Scientist: The target is the bacterial ribonuclease VapC22: MSEQFLVTDTHPLIYFFCNNQSRLSTKARRAFTAATETMTTVIYVPTPVIWEVAMLVEDKQITISEPFSDWIDELFQYKAIVPASFEVDTVKNYYGLNYHNDPFDRAIVATALQLDLPLISNDGKMHEHKPCKLFWD

The starting binder is a nanobody, numbered sequentially along its chain: QVKLQESGGGLVQPGGSLRLSCASSVPISSFLSMGWYRQAPGKQRELVAGINSRGDPFYADSVKGRFTISRDDAKNTVFLQMNSLTTEDTAVYYCNAISIEGGRGYNYWGQGTQVTVSS

Predicted complex (target, then binder):
């Protein structure tokens, strides 16, 4: 059964929207395709994910052809791609996630825990420690 | 509040046709998408066909060319025309709708209608 509600990590989002879809698992690619084409899957994008994309563009680790603000506006024109705000309650889930020192990875996991939804990620430390439900293969 | 009511299920011979209907208690234009799922005994529920708010249909590979999904906004109803039915199509068929309200996703299900393909 395909999942109808998911949360995305930073790199799967980049792989799908920035012409690197071969790096997605078949399952993750189908989820993004379902969200963008059929709207039978809803994918939440944590605000820390968007923050990390901004940093990767600024550091020239990824390239986008339009201004960053326009790229974000276009991303959220997909009705089944939905921002998930980082709130006080998200910080409560963030506190005590000691499996990793990266504040972005912890904030993203905390968002998935708050929503009680699987996280689309191939991150090695996440798969090793399983701090939340994971969606990849 | 939101209610989905399926109809049109029943017993049909192989090669036959059925038309399923799903009536919504709210305007179907308010949904992000609607669709049909089915569940056969001992199997997981699976997507059969969907249609989004733009009217774009989607089909599982197993039903492409045989099933047609459509919507009638004036009647608040989604239809599934099922042609060339086989015993593999026997299942309970569920209507599903997804909405986004206030930045949150909601999932609605009907009660299901039995489709049985048997000689």
């Amino acid at each position: 059964m395909s999942e109808q509600f998911l949360v995305t990590d930073t790199h799967p989002l980049i792989y799908f929207f920035c012409n690197n879809q071969s790096r997605l698992s078949t399952k993750a690619r189908r989820a993004f395709t379902a969200a963008t084409e059929t709207m039978t899957t809803v994918i939440y994008v944590p605000t820390p994910v968007i923050w990390e994309v901004a940093m990767l563009v600024e550091d020239k680790q990824i390239t986008i052809s339009e201004p960053f603000s326009d790229w974000i506006d276009e991303l959220f024109q997909y009705k089944a791609i939905v921002p998930a705000s980082f709130e006080v309650d998200t910080v409560k889930n963030y506190y005590g996630l000691n499996y990793h020192n990266d504040p972005f990875d912890r904030a993203i996991v905390a968002t998935a825990l708050q929503l009680d939804l699987p996280l689309i990620s191939n991150d090695g430390k996440m798969h090793e420690h399983k701090p939340c439900k994971l969606f990849w293969d | 509040q939101v209610k989905l009511q399926e109809s049109g299920g029943g017993l049909v011979q192989p090669g036959g046709s059925l038309r399923l209907s799903c009536a919504s208690s709210v305007p179907i234009s308010s949904f992000l998408s609607m669709g049909w799922y089915r569940q056969a005994p001992g199997k997981q529920r699976e997507l059969v066909a969907g249609i989004n708010s733009r009217g774009d249909p989607f089909y599982a590979d197993s039903v492409k060319g045989r099933f047609t999904i459509s919507r009638d906004d004036a009647k608040n109803t989604v239809f599934l025309q099922m042609n060339s039915l086989t015993t593999e199509d026997t299942a309970v068929y569920y209507c599903n709708a997804i909405s986004i309200e206030g930045g949150r996703g909601y999932n609605y299900w009907g009660q299901g209608t039995q489709v049985t393909v048997s000689s």

Colleague: All structures and outcomes here are computed, and none has been confirmed by experiment.

Scientist: The first step is L32->T with N52->Y. Binder L32, in CDR1, rests against target M39, K79 and A80. N52, in CDR2, touches target M39 and hydrogen-bonds to the backbone of target E37. Would this variant be preferred over the starting design?

Colleague: No, the starting design is predicted to bind far better. The variant has no reliable placement on the target. Less nonpolar surface at 32 or a bulky ring at 52 could be responsible.

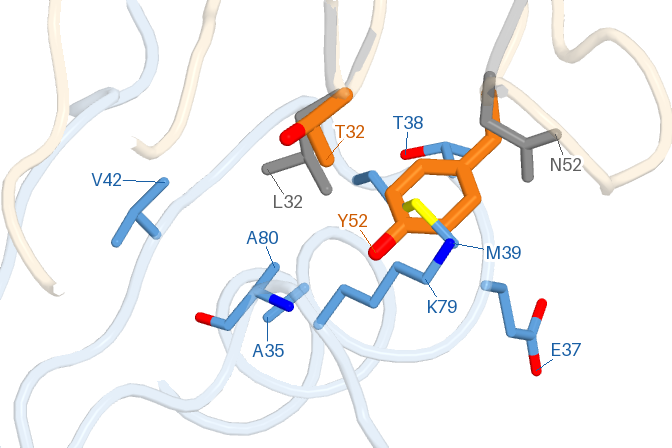
L32->T and N52->Y overlaid on the earlier pose near target E37, M39, K79 and A80, with old side chains gray, new ones orange and target residues blue. Dashes in these pictures mark polar contacts in a single prediction; the text goes by what most predictions agree on, which may be fewer bonds.

Scientist: Binder N96, in CDR3, hydrogen-bonds to target Q4. Would N96->T bind more weakly or more strongly?

Colleague: Far more weakly, the prediction says, and no convincing complex forms. Threonine is shorter and branched, so it probably cannot reach Q4 as the amide does.

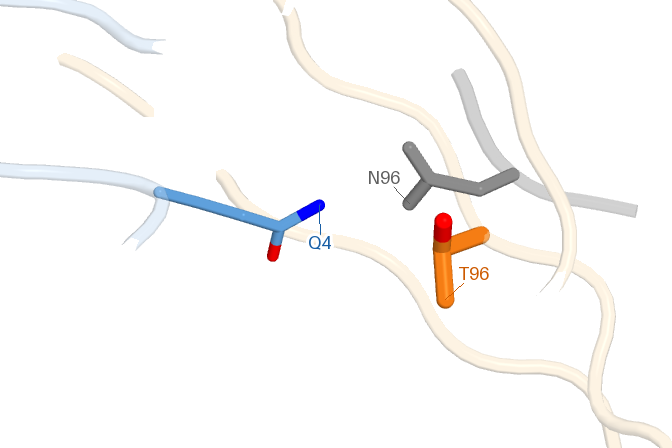
N96->T beside target Q4.

Scientist: Binder S33 touches target M39 and hydrogen-bonds to its backbone, while binder I98 lies against target T40. How do S33->H and I98->V affect recognition?

Colleague: Predicted recognition suffers greatly, and the docking becomes uncertain. Histidine may crowd the target backbone, or valine may fall short of T40.

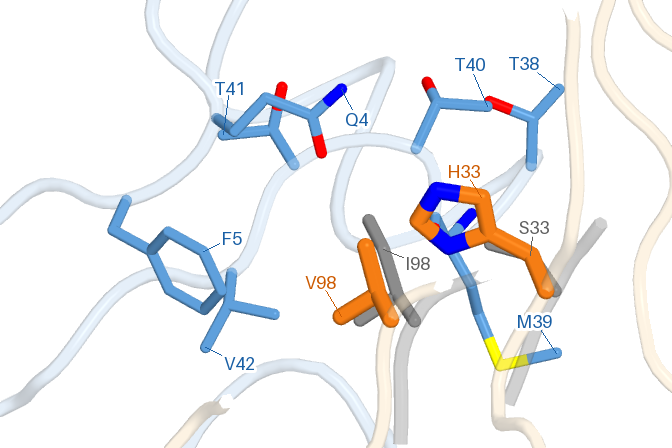
S33->H and I98->V near target Q4, M39 and T40.

Scientist: Assume N107->W is introduced in CDR3, where the asparagine hydrogen-bonds to target Q4 and contacts target F5. Is binding predicted to drop?

Colleague: Yes, it is predicted to drop steeply, with no dependable bound arrangement. The indole is probably too large here and unable to replace the bond to Q4.

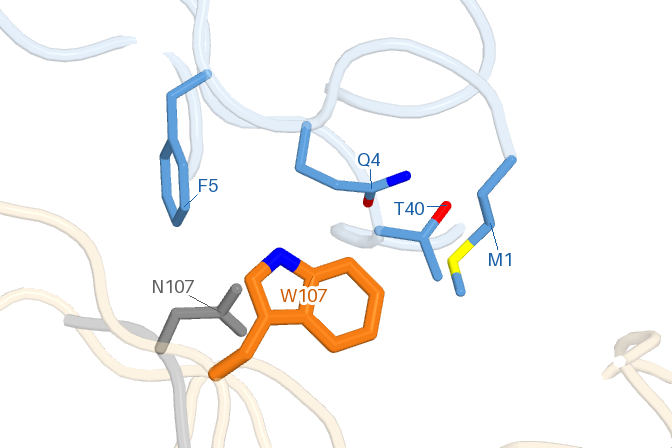
N107->W near target Q4 and F5.

Scientist: L32->Y and I98->H put rings where the binder's leucine meets target M39, K79 and A80 and its isoleucine meets target T40. Would that be preferred?

Colleague: No, the running best, still the starting design, is expected to bind far better. The variant's contacts cannot be trusted, though rings may fit these spots less well than aliphatic chains.

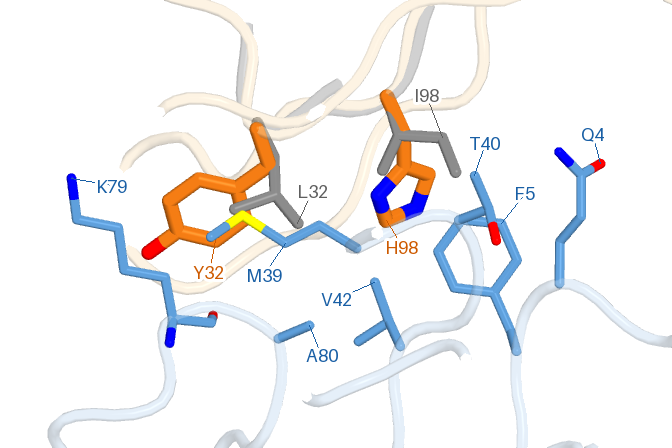
L32->Y and I98->H overlaid on the earlier pose near target M39, T40, K79 and A80.

Scientist: S33->Q replaces the serine bonded to target M39's backbone, and S53->Y replaces a CDR2 serine that only grazes target M39 and K79. Weaker or stronger?

Colleague: Much weaker, as modelled, without a settled binding position. Both changes add bulk beside M39, so crowding by either is plausible.

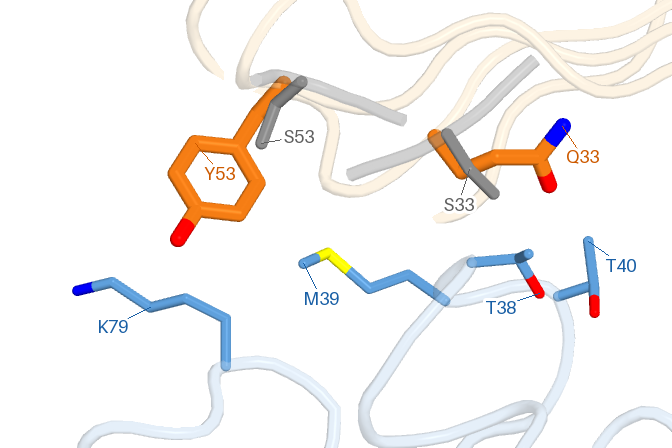
S33->Q and S53->Y near target M39 and K79.

Scientist: I wonder what N52->I alone does to recognition, given the asparagine's bond to target E37's backbone and its contact with target M39.

Colleague: Predicted recognition suffers. Isoleucine leans on target T38 instead. Its side chain cannot hydrogen-bond, which suggests that the short amide's bond is worth more than nonpolar contact here.

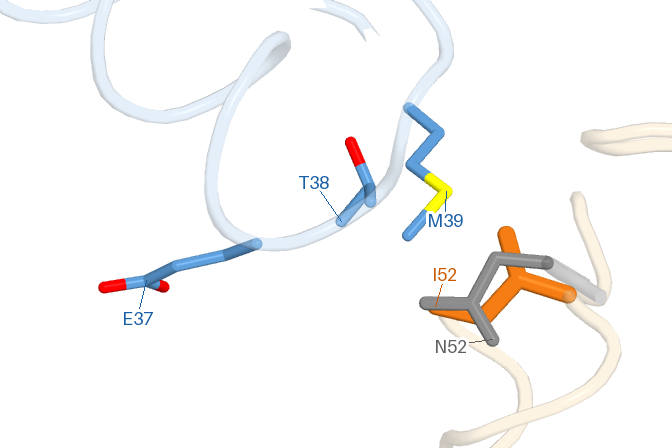
N52->I beside target E37, T38 and M39.

Scientist: Assume S33->K and N107->T, replacing the binder's links to target M39 and to target Q4 and F5, respectively. Is binding predicted to drop?

Colleague: Yes, a large drop is predicted, and the binder's placement is unclear. Every variant with a larger residue at 33 has fared this way, so I suspect the lysine, although each carries a second change.

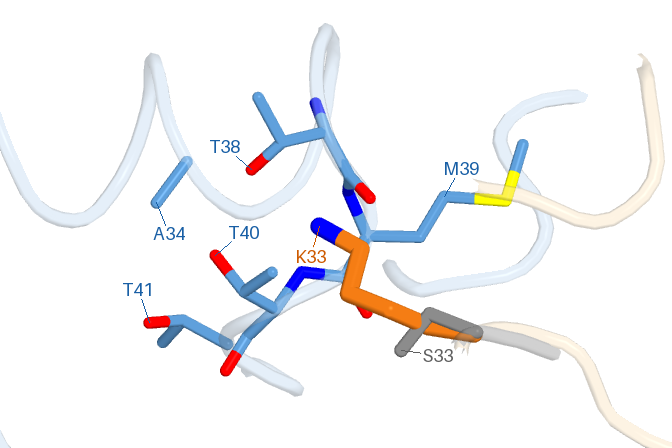
S33->K overlaid on the earlier pose near target T38, M39 and T40.

Scientist: Now N107->T comes with S53->T. The asparagine contacts target Q4 and F5, and the serine skims target M39 and K79. Would this pair be preferred?

Colleague: Yes, it is predicted to bind far better and becomes the running best. Binder T53 sits against target M39, T107 keeps the Q4 bond and F5 contact, and binder I98 now also touches Q4. A snugger fit may explain the gain, but neither change can be credited alone.

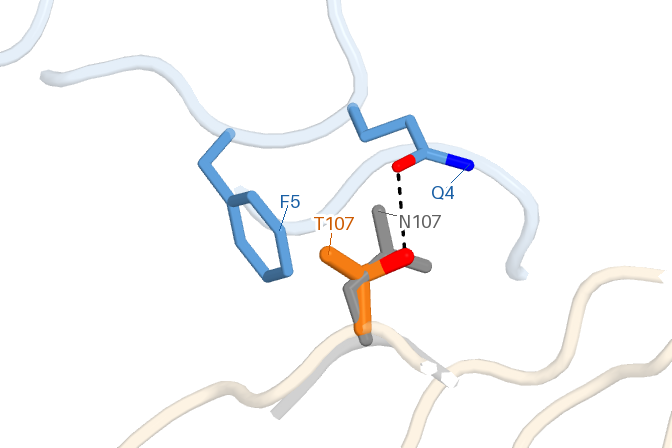
N107->T beside target Q4 and F5.

Scientist: In that design, binder F58 in CDR2 covers target T38 and T40. Would F58->W bind more weakly or more strongly?

Colleague: More weakly, by prediction. Tryptophan keeps only T38, while binder L47 takes up T40. Binder T53 loses target M39, and binder R54 loses a bond to target E37's backbone. The larger ring seems to displace CDR2.

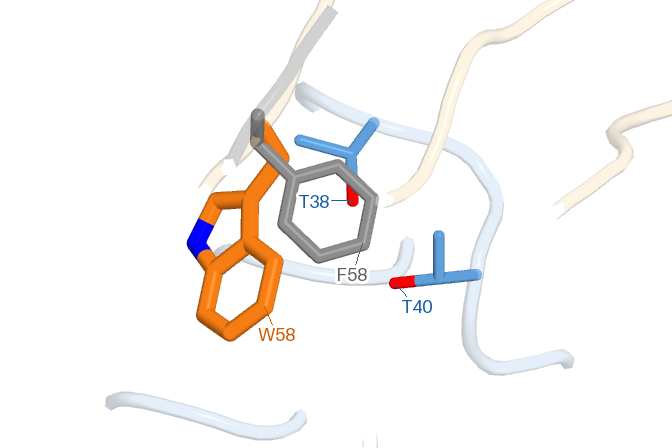
F58->W beside target T38 and T40.

Scientist: What happens to recognition with F58->Y, at that same contact with target T38 and T40, plus Y106->N, where the binder only brushes target F5?

Colleague: It is predicted to suffer. Binder N106 remains marginal, and Y58 holds only T38. The shifts at binder L47, T53 and R54 match those with tryptophan, hinting that even an added hydroxyl is too much at 58.

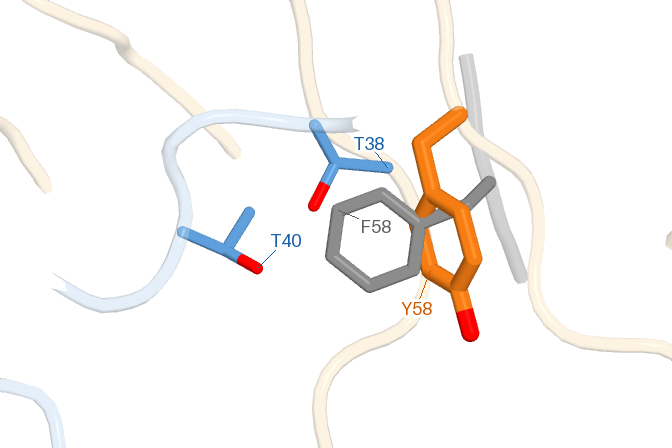
F58->Y beside target T38 and T40.

Scientist: Assume T53->A trims the threonine resting on target M39. Is binding predicted to drop?

Colleague: No, it is predicted to rise, making this the running best. Alanine still contacts M39. A methyl group apparently suffices against methionine, without a branch or hydroxyl to accommodate.

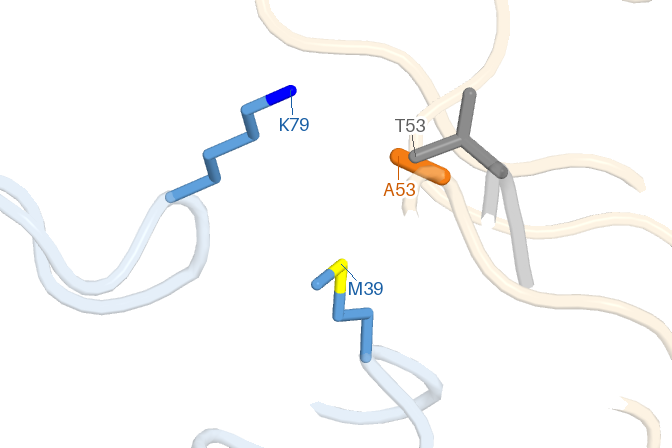
T53->A near target M39 and K79.

Scientist: L32->S replaces the leucine against target M39, K79 and A80, and R104->G removes a CDR3 side chain that hardly reaches target Y44. Would that be preferred?

Colleague: No, the running best is computed to bind far better, and the variant finds no clear docking position. Serine probably gives up leucine's nonpolar contact, and glycine may also loosen the loop.

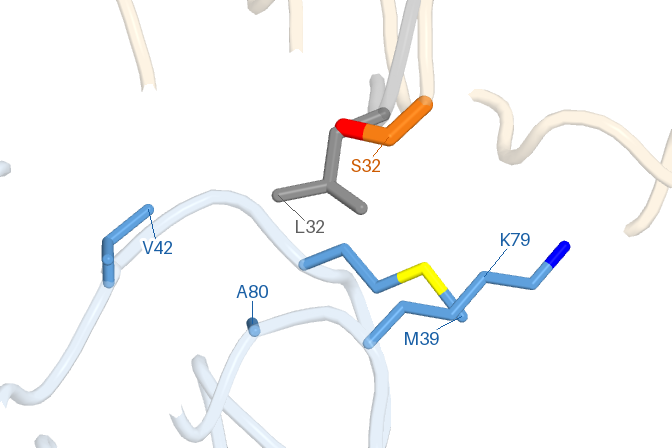
L32->S overlaid on the earlier pose near target M39, K79 and A80.

Scientist: Binder N52 bonds to target E37's backbone and touches target T38 and M39, while binder T107 engages target Q4 and F5. Is N52->Q with T107->H weaker or stronger?

Colleague: Far weaker in the prediction, with no trustworthy complex. Both replacements can hydrogen-bond, but both are longer, so polarity without matching reach is probably insufficient.

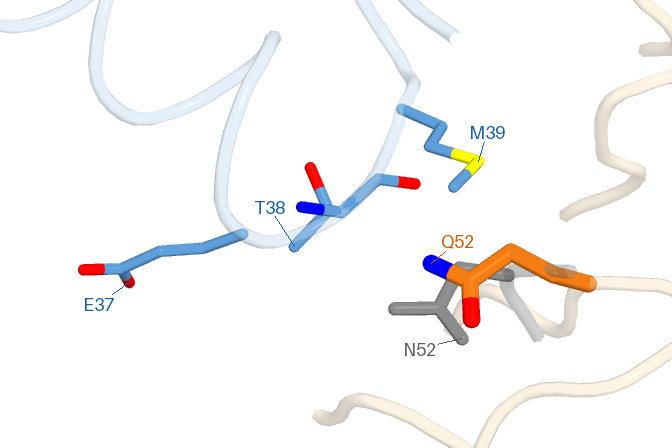
N52->Q beside target E37, T38 and M39.

Scientist: In CDR3, I100 touches target V42, and the backbone of G105 hydrogen-bonds to target Y44. How do I100->V and G105->N affect recognition?

Colleague: Modelled recognition suffers badly, leaving the bound geometry unresolved. Valine may lose reach, or the loop may need a backbone shape that asparagine adopts less easily than glycine.

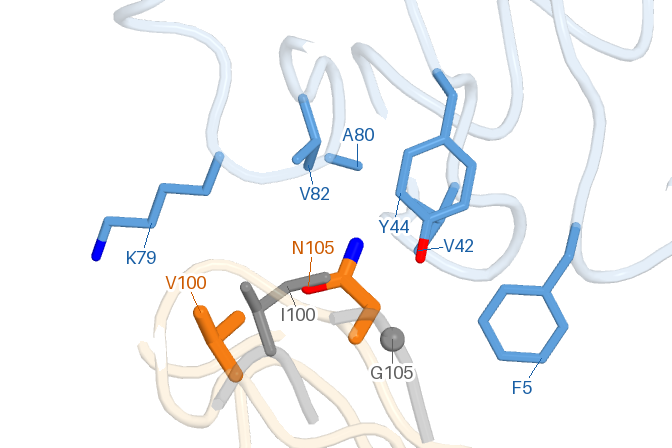
I100->V and G105->N overlaid on the earlier pose near target V42, Y44 and V82.

Scientist: Assume N96->H and T107->I. Both old residues hydrogen-bond to target Q4, and the threonine also meets target F5. Is binding predicted to drop?

Colleague: Yes, it is predicted to fall sharply. Binder H96 scarcely reaches Q4, I107 touches Q4 and F5 without a hydrogen bond, and binder I98 loses Q4. Depriving that glutamine of these polar partners is the likely cost.

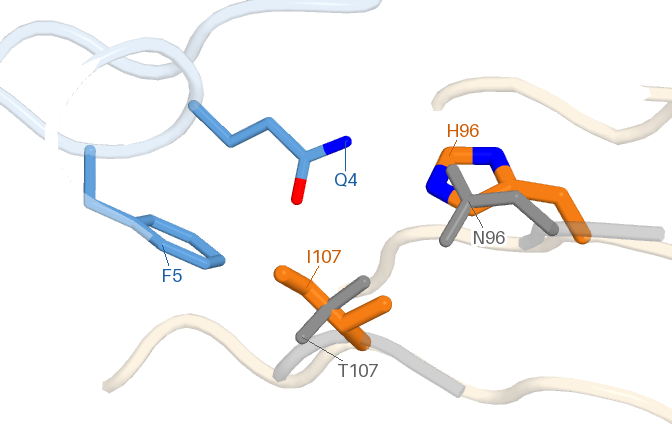
N96->H and T107->I beside target Q4 and F5.

Scientist: M34->I changes a CDR1 residue with no consistent target contact, and I100->L changes the one against target V42. Would this variant be preferred?

Colleague: Yes, it is expected to bind better, and both changes enter the running best. Binder L100 contacts target V82 instead, perhaps fitting the nonpolar strand surface better. Binder I34 still lacks a lasting contact, so any contribution from it is unexplained.

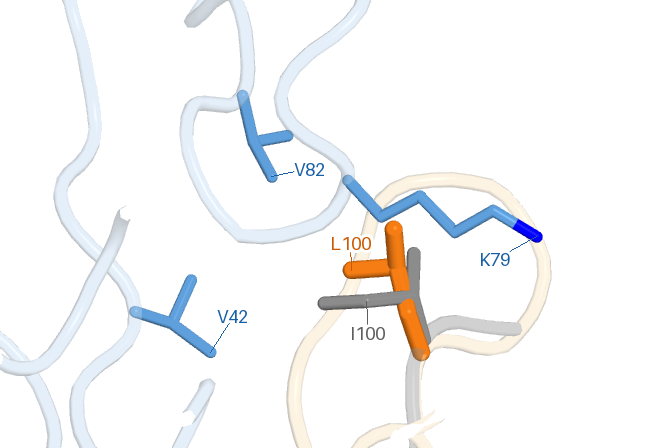
I100->L near target V42, K79 and V82.

Scientist: G105->P alters the residue whose backbone bonds to target Y44, and T107->N restores asparagine at the contact with target Q4 and F5. Weaker or stronger?

Colleague: Weaker, as predicted. Binder P105 lies against F5 and Y44 but loses the backbone bond, while N107 retains the Q4 bond and F5 contact. Elsewhere in the binder, Y37 bonds to Q4, I98 touches F5, and G103's backbone bonds to Y44. Given those gains, contacts alone don't explain the decline, though proline may strain the loop.

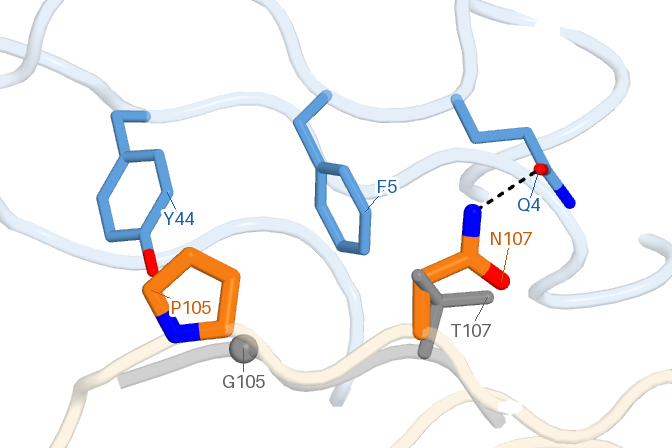
G105->P and T107->N near target Q4, F5 and Y44.

Scientist: Which design is best overall?

Colleague: The one carrying M34->I, S53->A, I100->L and N107->T. It is predicted to bind far better than the start, with a confidently modelled interface: QVKLQESGGGLVQPGGSLRLSCASSVPISSFLSIGWYRQAPGKQRELVAGINARGDPFYADSVKGRFTISRDDAKNTVFLQMNSLTTEDTAVYYCNAISLEGGRGYTYWGQGTQVTVSS

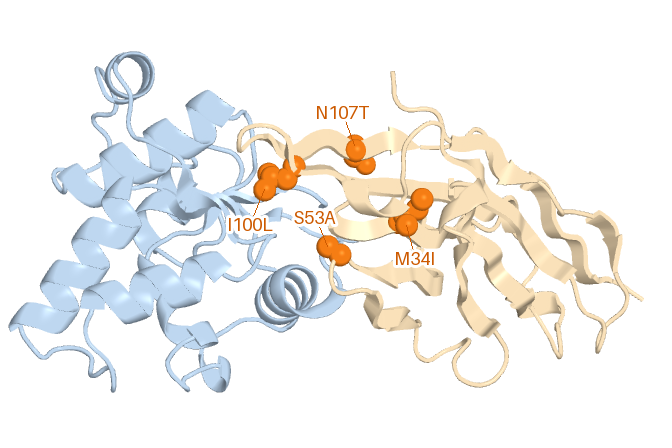
The final complex, with the target pale blue, the binder pale orange and side chains that differ from the start as orange spheres.

Scientist: What does this target want from a binder?

Colleague: Around target T36 to T40, the predictions favor backbone hydrogen bonds from binder S33, N52 and R54, surrounded by closely fitted nonpolar groups: leucine at 32, a small alanine at 53 and phenylalanine at 58.

At target Q4, they favor compact polar partners, binder N96 and T107, with I98 alongside. On the target's strands, they favor binder L100 against V82 and a glycine at 105 whose backbone bonds to Y44. Binder framework residues Q44, R45 and W109 meet target M1, but no step tests them.

The predictions argue against larger rings at binder 58, bulk at 107, and giving up the hydrogen bonds at 52 or 96. Enlarging binder S33 or replacing L32, I98 or G105 also looks unfavorable, though that evidence comes only from paired changes.